# Nanobody variants against a bacterial RES domain-containing protein

The starting design is a 122-residue nanobody (VHH), modelled against a mostly loop-built surface of a bacterial RES domain-containing protein.

Target sequence: MPRLWRISNHADLTGRGGLRAGGRWHSRGHPVVYTTQHPAAALLEALVHLELDGSERLPRRFRLLEIEAPDALPTGSLRAASLARNWRDDEQRTRALGDAWLRAGRSALLFVPSAIVPRTRNCLLNPLHGDAARLRIVSAVRYPFDARLFR

Starting binder sequence: DVQLVESGGGLVQAGGSLRLSCAASGFTFSNYVMYWGRQAPGKGREWVSGLSPGENITAYASSVKGRFTISRDNAKNTLYLQMNNLKPEDTALYYCARPNLFGGYGSRYAYWGQGTQVTVSS

The two are predicted to dock like this:
Amino acid sequence: MPRLWRISNHADLTGRGGLRAGGRWHSRGHPVVYTTQHPAAALLEALVHLELDGSERLPRRFRLLEIEAPDALPTGSLRAASLARNWRDDEQRTRALGDAWLRAGRSALLFVPSAIVPRTRNCLLNPLHGDAARLRIVSAVRYPFDARLFR
Amino acid sequence: DVQLVESGGGLVQAGGSLRLSCAASGFTFSNYVMYWGRQAPGKGREWVSGLSPGENITAYASSVKGRFTISRDNAKNTLYLQMNNLKPEDTALYYCARPNLFGGYGSRYAYWGQGTQVTVSS
Repeated sequence: MPRLWRISNHADLTGRGGLRAGGRWHSRGHPVVYTTQHPAAALLEALVHLELDGSERLPRRFRLLEIEAPDALPTGSLRAASLARNWRDDEQRTRALGDAWLRAGRSALLFVPSAIVPRTRNCLLNPLHGDAARLRIVSAVRYPFDARLFR
Repeated sequence: DVQLVESGGGLVQAGGSLRLSCAASGFTFSNYVMYWGRQAPGKGREWVSGLSPGENITAYASSVKGRFTISRDNAKNTLYLQMNNLKPEDTALYYCARPNLFGGYGSRYAYWGQGTQVTVSS
């Protein structure tokens, strides 16, 4: 199992942000953690979601989380080829798919296509599934964003 | 220290009901995802159910969905499992757990209670 990556203010896998806000793959009220396959992808996801208009300052609490999962851990997958061609523009549909996966409880991990980086998968983690406790944050380092990323 | 103490187990006939309780101490209970698990004789541990800190989102193993209900009372630091329509295959040691969803680099394990025995007779 490759490592999973996330940039976050919180060095945990509780998914508390999903309780307060929905995302592309989940409705508000579901704890869920979004991760990526590579730290560069985690950076891109973080930049897209931070809304850094006019701000050159990032929260000092941001950490780059490196997450390890056991090789034998069961996973789910939604492939881009199985989605409608306009799936990036149809968040009601992607949200419905993610919500169904969360309710079904079939796996702790679901691989999904990235809307931001072509040919790249992101991975959702359901903290309520028992296999989530088999994941480990193996490092949680302070992430000093280079200021040139915001010019 | 984190402590989790289960109670409410016992002998019940198939089709019956039991309610398990888990008293939690040593941590801010309302902030944590909590699980129920079970271990049948001669078998490995099986995850049964999970519950969000806000007590409104649940997950269940397919073998118990529709029959078991997880809940919590954050004011009493207590987790519950209502078990209905019990079957002989539900016979197991039931335990609550706080999964390690925090700082795997510093805290490396889930906390588990000692468990309470549930025996379902036909």

All structures and outcomes here come from computation, not from experiment. Numbering runs sequentially along each chain and follows no antibody scheme.

Much of the binder gathers around the target's Pro127 to Gly130 stretch. Binder residues Val33, Tyr35, Ser52, Ile57 and Ala59 surround target Leu128, while framework Trp47 rests against target His129 and Gly130. CDR3 runs beside the target's Ala11 to Thr14 loop, pairing backbone with backbone. Further hydrogen bonds join binder Asn31 to target Arg16, and framework Lys65 to the backbone of target Arg103 and Ala104.

Every change is made in the binder. Each mutant is built on and compared with the baseline, the best design so far.

## 1. p.Tyr35Gln

In CDR1, Tyr35 hydrogen-bonds to the backbone of target Pro127 and His129 and lies against Leu128 and Gly130. Versus the baseline, the p.Tyr35Gln mutant is predicted to be much the weaker binder, and it is set aside.

No reliable bound arrangement emerges. Glutamine can form hydrogen bonds, but it probably lacks the reach and the flat ring that let tyrosine bond and pack at once.

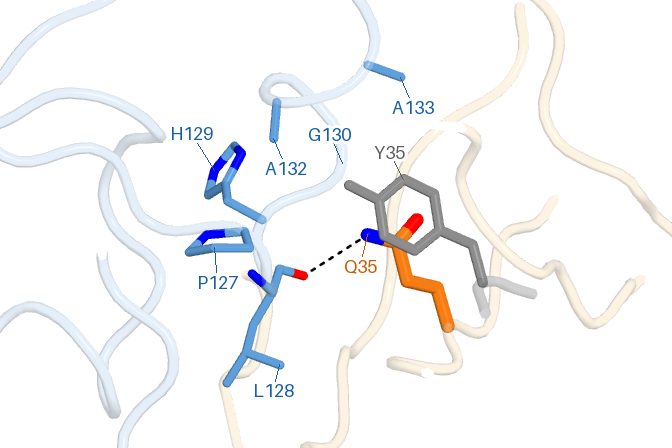
Close-up of p.Tyr35Gln, with the old side chain gray, the new one orange, and target residues including Pro127 to Gly130 blue. Dashes in these pictures mark polar contacts in a single prediction; the text goes by what most predictions agree on, which may be fewer bonds.

## 2. p.Leu101Ser

Leu101 in CDR3 pairs its backbone with that of target Leu13 and nestles against Leu13, Thr14 and Ala132. Should the binder carry p.Leu101Ser, its affinity is expected to fall sharply. Leucine stays.

The mutant cannot be placed on the target with confidence. Serine offers the same backbone groups, so the likely loss is the nonpolar side chain that fits this spot and steadies the pairing.

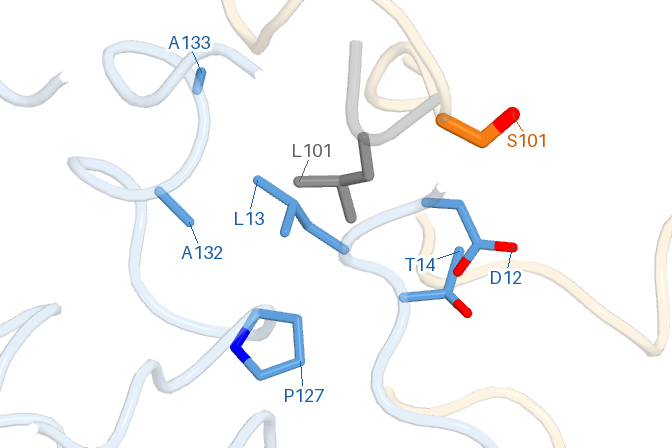
Close-up of p.Leu101Ser with target Leu13, Thr14, Ala132 and their neighbours.

## 3. p.Gly50Tyr

Gly50 in CDR2 only grazes target Leu128. Carrying p.Gly50Tyr, the binder is predicted to attach far less firmly, so the baseline stands.

Modelling gives no dependable complex. A large ring in place of a hydrogen plausibly crowds the binder residues that enclose target Leu128.

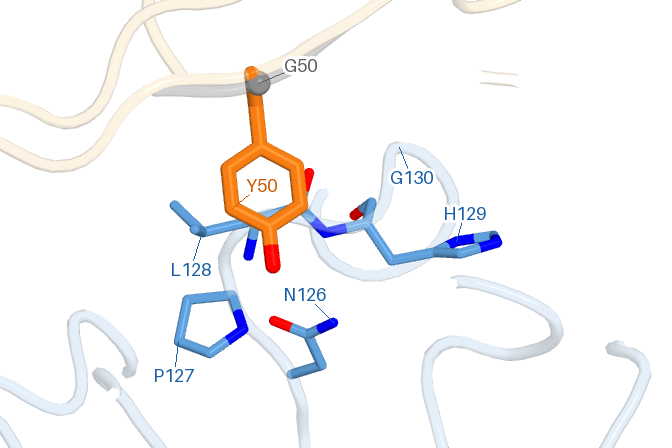
The p.Gly50Tyr mutant laid onto the earlier design's pose, beside target Asn126 to Gly130.

## 4. p.Tyr105Val

Tyr105 in CDR3 makes glancing contact with target Ile137, Val138 and Ala140. In the prediction, the p.Tyr105Val mutant looks like neither a better nor a worse binder than the baseline, and it is not carried forward.

Val105 has no persistent contact with the target. The tyrosine's light touch on this strand apparently contributes little in this baseline.

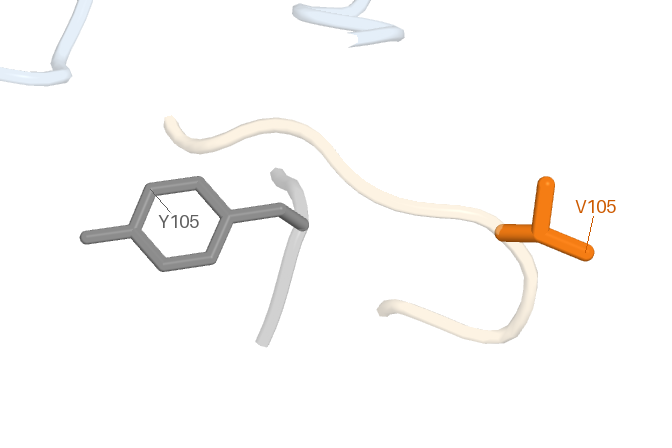
Close-up of p.Tyr105Val, with the old binder laid onto the new pose and no target residue near enough to draw.

## 5. p.Thr58Val

Thr58 in CDR2 lies just within reach of target Leu128. For predicted binding, p.Thr58Val against the baseline gives a large advantage to the baseline, which is kept.

The mutant's placement is uncertain, and threonine's faint contact does not explain so large a loss. Valine has a similar shape but no hydroxyl, so that group may help hold CDR2 in position.

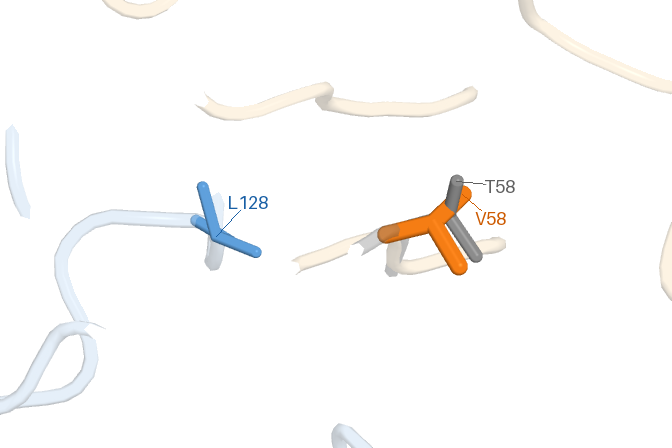
The p.Thr58Val mutant laid onto the earlier design's pose, with target Leu128.

## 6. p.Pro99Tyr

Pro99, near the start of CDR3, brushes target Ala133. In the model, p.Pro99Tyr strongly disfavors binding, and proline is retained.

No convincing pose is found. Proline restricts the backbone and may aim CDR3 at the target, or tyrosine may simply be too large here. This mutant cannot separate the two explanations.

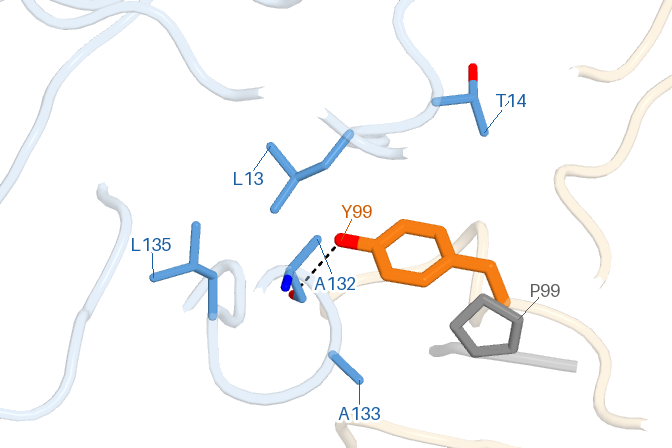
Close-up of p.Pro99Tyr with target Leu13, Thr14, Ala132, Ala133 and Leu135.

## 7. p.Tyr105Leu

Binder Tyr105 still skims target Ile137, Val138 and Ala140. Versus the baseline, the p.Tyr105Leu mutant is predicted to be about as good a binder, and the baseline is unchanged.

Leu105 leans on target Arg136, while binder Ile57 loses its contacts with target Gly29 and Pro31. The gain and the losses may roughly cancel.

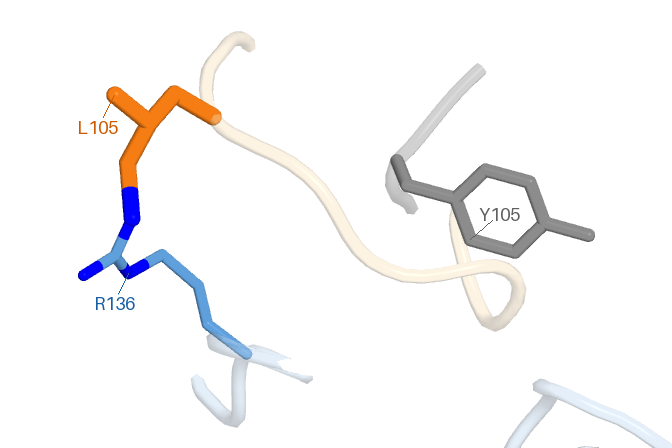
Close-up of p.Tyr105Leu beside target Arg136, with the old binder laid onto the new pose.

## 8. p.Ile57Tyr

Ile57 in CDR2 rests against target Gly29, Pro31 and Leu128. Should the binder carry p.Ile57Tyr, its computed affinity rises. This mutant becomes the baseline.

Tyr57 lies along target Gly29 and His30 and hydrogen-bonds to the backbone of Arg28. A ring tipped with a hydroxyl probably suits this loop because glycine leaves the backbone accessible, offering both a flat surface and polar partners that isoleucine's side chain cannot bond to.

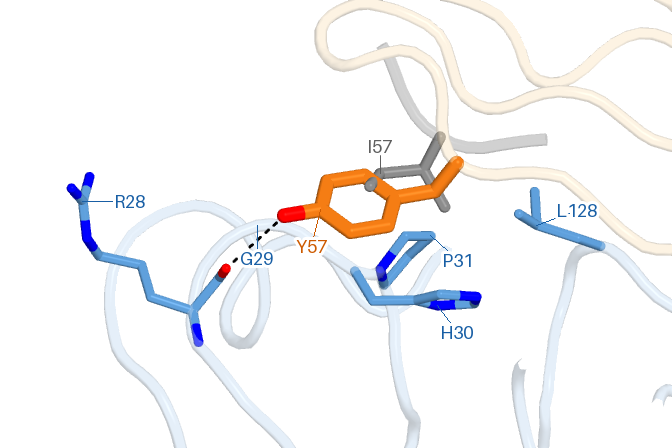
Close-up of p.Ile57Tyr with target Arg28 to Pro31 and Leu128.

## 9. p.Tyr105Met

In the baseline carrying Tyr57, binder Tyr105 presses against target Val138 and hydrogen-bonds to its backbone. With p.Tyr105Met, the binder is expected to attach much less firmly, and the change is dropped.

The complex is no longer well defined. Methionine cannot replace the hydroxyl's bond, which the earlier baseline lacked when it tolerated valine and leucine. That difference may matter, though it is an uncertain explanation for a loss this large.

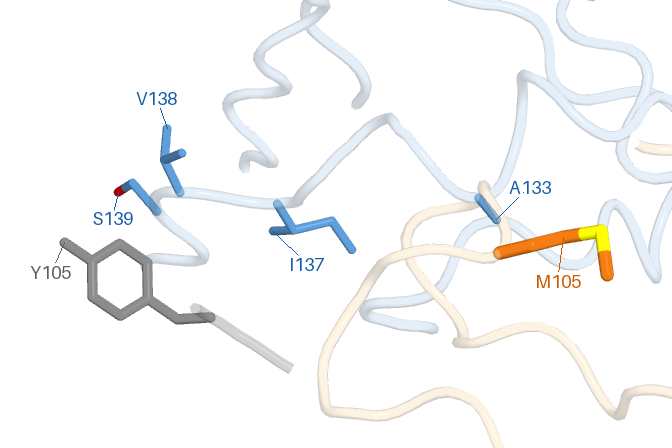
The p.Tyr105Met mutant laid onto the earlier design's pose, with target Ala133 and Ile137 to Ser139.

## 10. p.Tyr35Leu

Binder Tyr35 keeps its bonds to the backbone of target Pro127 and His129 and its contact with Leu128 and Gly130. As modelled, the p.Tyr35Leu mutant looks like a far worse binder than the baseline, so tyrosine remains.

No trustworthy pose results. Leucine is hydrophobic but shorter, with no hydroxyl. Read alongside glutamine, it suggests that neither polarity nor nonpolar bulk is enough alone.

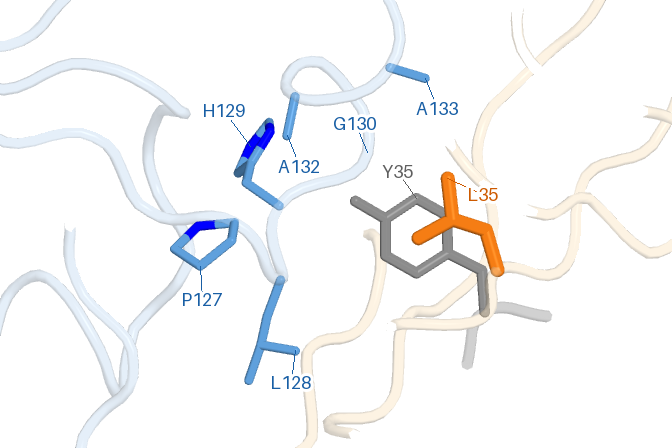
Close-up of p.Tyr35Leu with target Pro127 to Gly130, Ala132 and Ala133.

## 11. p.Val33Ile

Val33 in CDR1 sits against target Leu128. Comparing p.Val33Ile with the baseline, predicted binding gives a large advantage to the mutant. The new baseline carries Ile33 and Tyr57.

Ile33 keeps the contact with target Leu128 and also reaches Thr14 and Pro127. Its extra carbon probably fills a gap between two target loops while preserving valine's branched, nonpolar character.

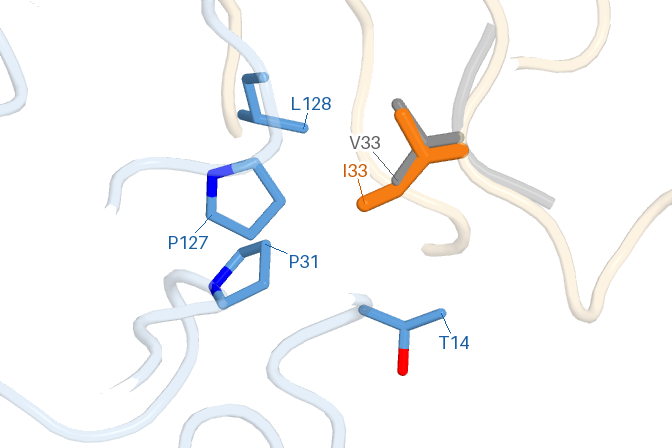
Close-up of p.Val33Ile with target Thr14, Pro31, Pro127 and Leu128.

## 12. p.Leu101Tyr

Binder Leu101 holds its backbone bond to target Leu13 and fits among Leu13, Thr14 and Ala132. At this site, p.Leu101Tyr is predicted to disfavor binding heavily, and it is not kept.

Tyr101 touches the same residues and bonds to the backbone of target Pro127, but the backbone pairing with Leu13 is gone. The larger ring likely pushes CDR3 out of register, a cost the new bond does not repay.

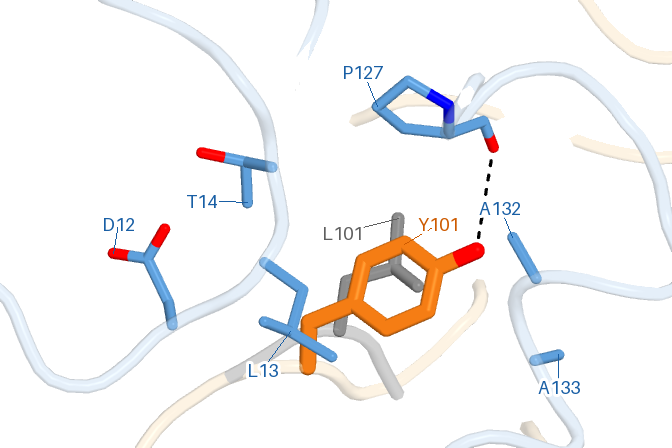
Close-up of p.Leu101Tyr with target Asp12 to Thr14, Pro127, Ala132 and Ala133.

## 13. p.Tyr105Arg

In the present baseline, binder Tyr105 has only slight contact with target Val138. The p.Tyr105Arg mutant is computed to be about as good a binder as the baseline, which stays in place.

Arg105 finds no lasting partner on the target. This fits the idea that the position is permissive when its tyrosine is only loosely engaged.

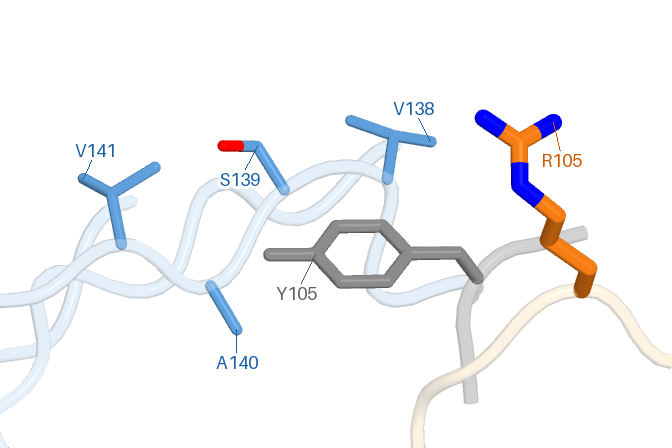
Close-up of p.Tyr105Arg with target Val138 to Val141.

## 14. p.Arg108Asp

Arg108 in CDR3 makes no consistent contact with the target. Should the binder carry p.Arg108Asp, its affinity is expected to hold roughly steady. The change is not adopted.

Asp108 is likewise unengaged, although binder Tyr105 now meets target Ile137. Reversing the charge might seem useful near target Arg136, but no stable salt bridge appears, perhaps because the side chain stays in solvent.

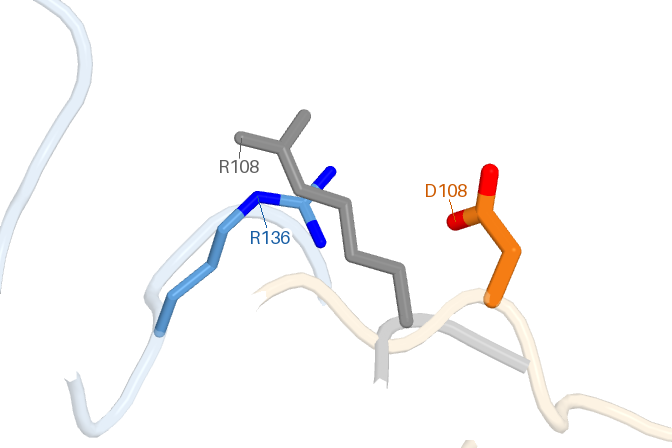
Close-up of p.Arg108Asp with target Arg136.

## 15. p.Phe102Gly

Phe102 in CDR3 lies over target Asp12 and Thr14. Carrying p.Phe102Gly, the binder is predicted to attach more firmly. Gly102 joins Ile33 and Tyr57 in the baseline.

Glycine itself only brushes target Ala11, Asp12, Leu13 and Ile137. However, binder Leu101 gains contact with target Ala133, and binder Tyr105 with target Ile137. Removing a bulky ring from polar neighbours, and freeing the backbone, may let the rest of CDR3 settle closer.

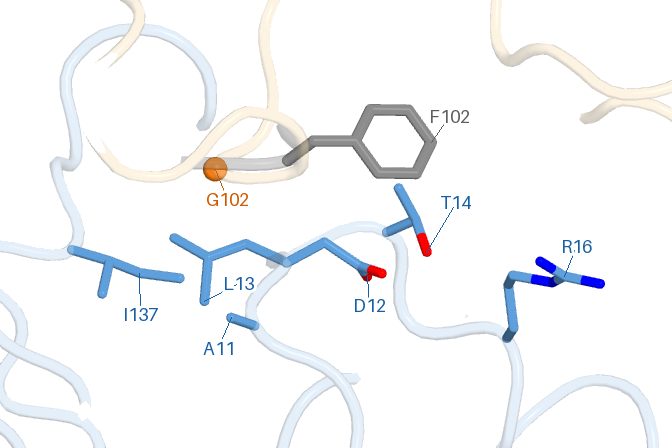
Close-up of p.Phe102Gly with target Ala11 to Thr14, Arg16 and Ile137.

## 16. p.Leu51Met

Leu51 in CDR2 has marginal contact with target Leu128. In computed binding, p.Leu51Met against the baseline is essentially a tie, and leucine is kept.

Met51 makes the same faint contact. One hydrophobic side chain of similar size seems to serve as well as the other.

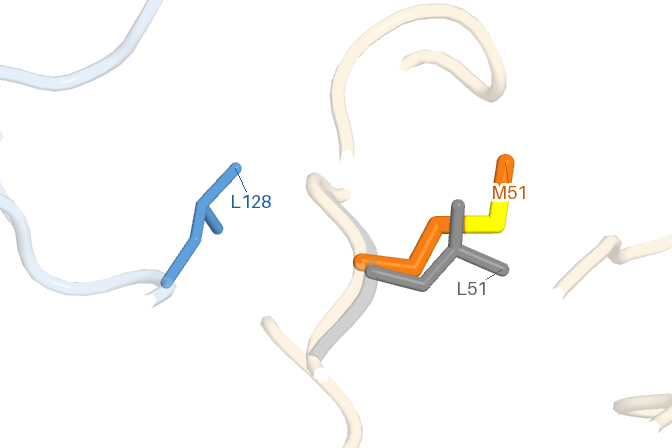
Close-up of p.Leu51Met with target Leu128.

## 17. p.Tyr35Arg

Binder Tyr35 again bonds to the backbone of target Pro127 and His129 while lying against Leu128 and Gly130. Within this interface, p.Tyr35Arg strongly disfavors predicted binding. The baseline holds.

The model yields no credible placement. Arginine has length and hydrogen-bond donors, but it is flexible and its charge is costly to bury, which probably makes it a poor substitute for a rigid, neutral ring.

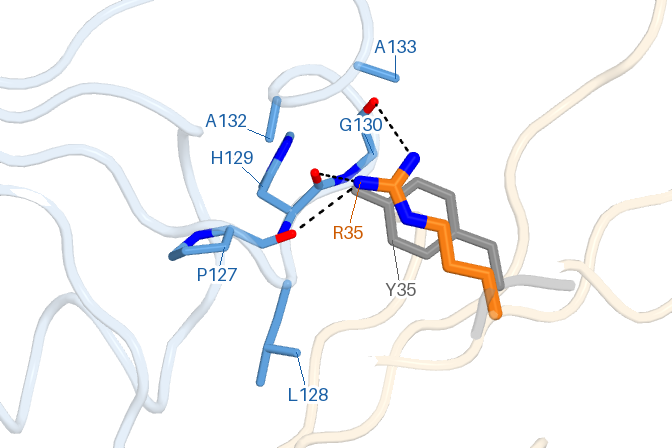
Close-up of p.Tyr35Arg with target Pro127 to Gly130, Ala132 and Ala133.

## 18. p.Leu101Tyr

Now next to Gly102, binder Leu101 contacts target Leu13, Thr14, Ala132 and Ala133 and retains its backbone bond to Leu13. In this setting, p.Leu101Tyr is computed to work strongly against binding, and leucine stays.

Tyr101 keeps those packing partners and both touches and bonds to target Pro127. It again forfeits the pairing with target Leu13, and binder Tyr105 loses contact with target Ser139. Even a neighbouring glycine apparently cannot make room for the ring without disturbing the loop.

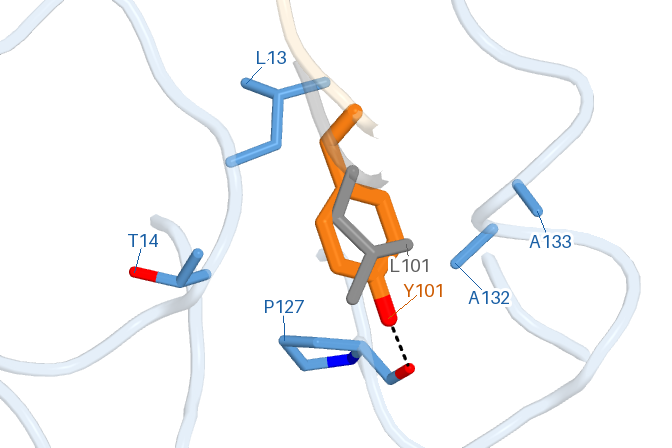
Close-up of p.Leu101Tyr with target Leu13, Thr14, Pro127, Ala132 and Ala133.

## The final design

The best design is p.Val33Ile/p.Ile57Tyr/p.Phe102Gly. It is predicted to bind far better than the start, and its interface is modelled with confidence.

Final binder sequence: DVQLVESGGGLVQAGGSLRLSCAASGFTFSNYIMYWGRQAPGKGREWVSGLSPGENYTAYASSVKGRFTISRDNAKNTLYLQMNNLKPEDTALYYCARPNLGGGYGSRYAYWGQGTQVTVSS

In this model, binder Ile33 meets target Pro127 and Leu128, and binder Tyr57 lies on target Gly29 and His30. Their earlier links to target Thr14 and Arg28 do not reappear, so those details are less certain. Binder Tyr105 runs along target Ile137 to Ser139 and bonds to the Val138 backbone.

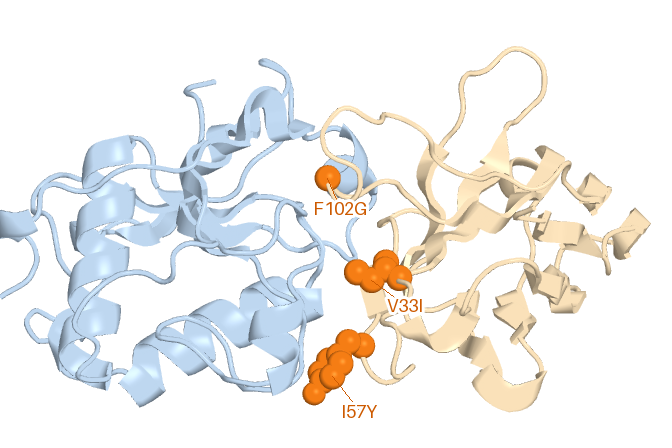
The whole final complex, with the target pale blue, the binder pale orange, and the side chains that differ from the start as orange spheres.

## What this target wants from a binder

The predictions favor close packing around target Leu128, combined with hydrogen bonds to exposed target backbone. Binder Tyr35 and Leu101 appear to carry the interface. Position 35 favors tyrosine's ring and hydroxyl over glutamine, leucine or arginine. Position 101 favors a medium nonpolar side chain that preserves the backbone pairing with target Leu13, with serine seemingly too small and polar and tyrosine too large.

Around these anchors, the models prefer isoleucine at binder position 33 for fuller packing, tyrosine at 57 against the target's Gly29 loop, and glycine over phenylalanine at 102. Binder Trp47, Ser52, Ala59 and Lys65 contact the target in both the starting and final designs, but no mutant tests them.

The predictions argue against tyrosine in place of binder Gly50 or Pro99, and against valine in place of Thr58, so light contact does not mean a position is free to change. Methionine at 51 brings no predicted gain. Neither does aspartate at 108 on the baseline tested, although binder Arg108 ends up near the like charge of target Arg136. Binder Tyr105 seems replaceable while loosely engaged, but is best kept once it bonds to the target's strand.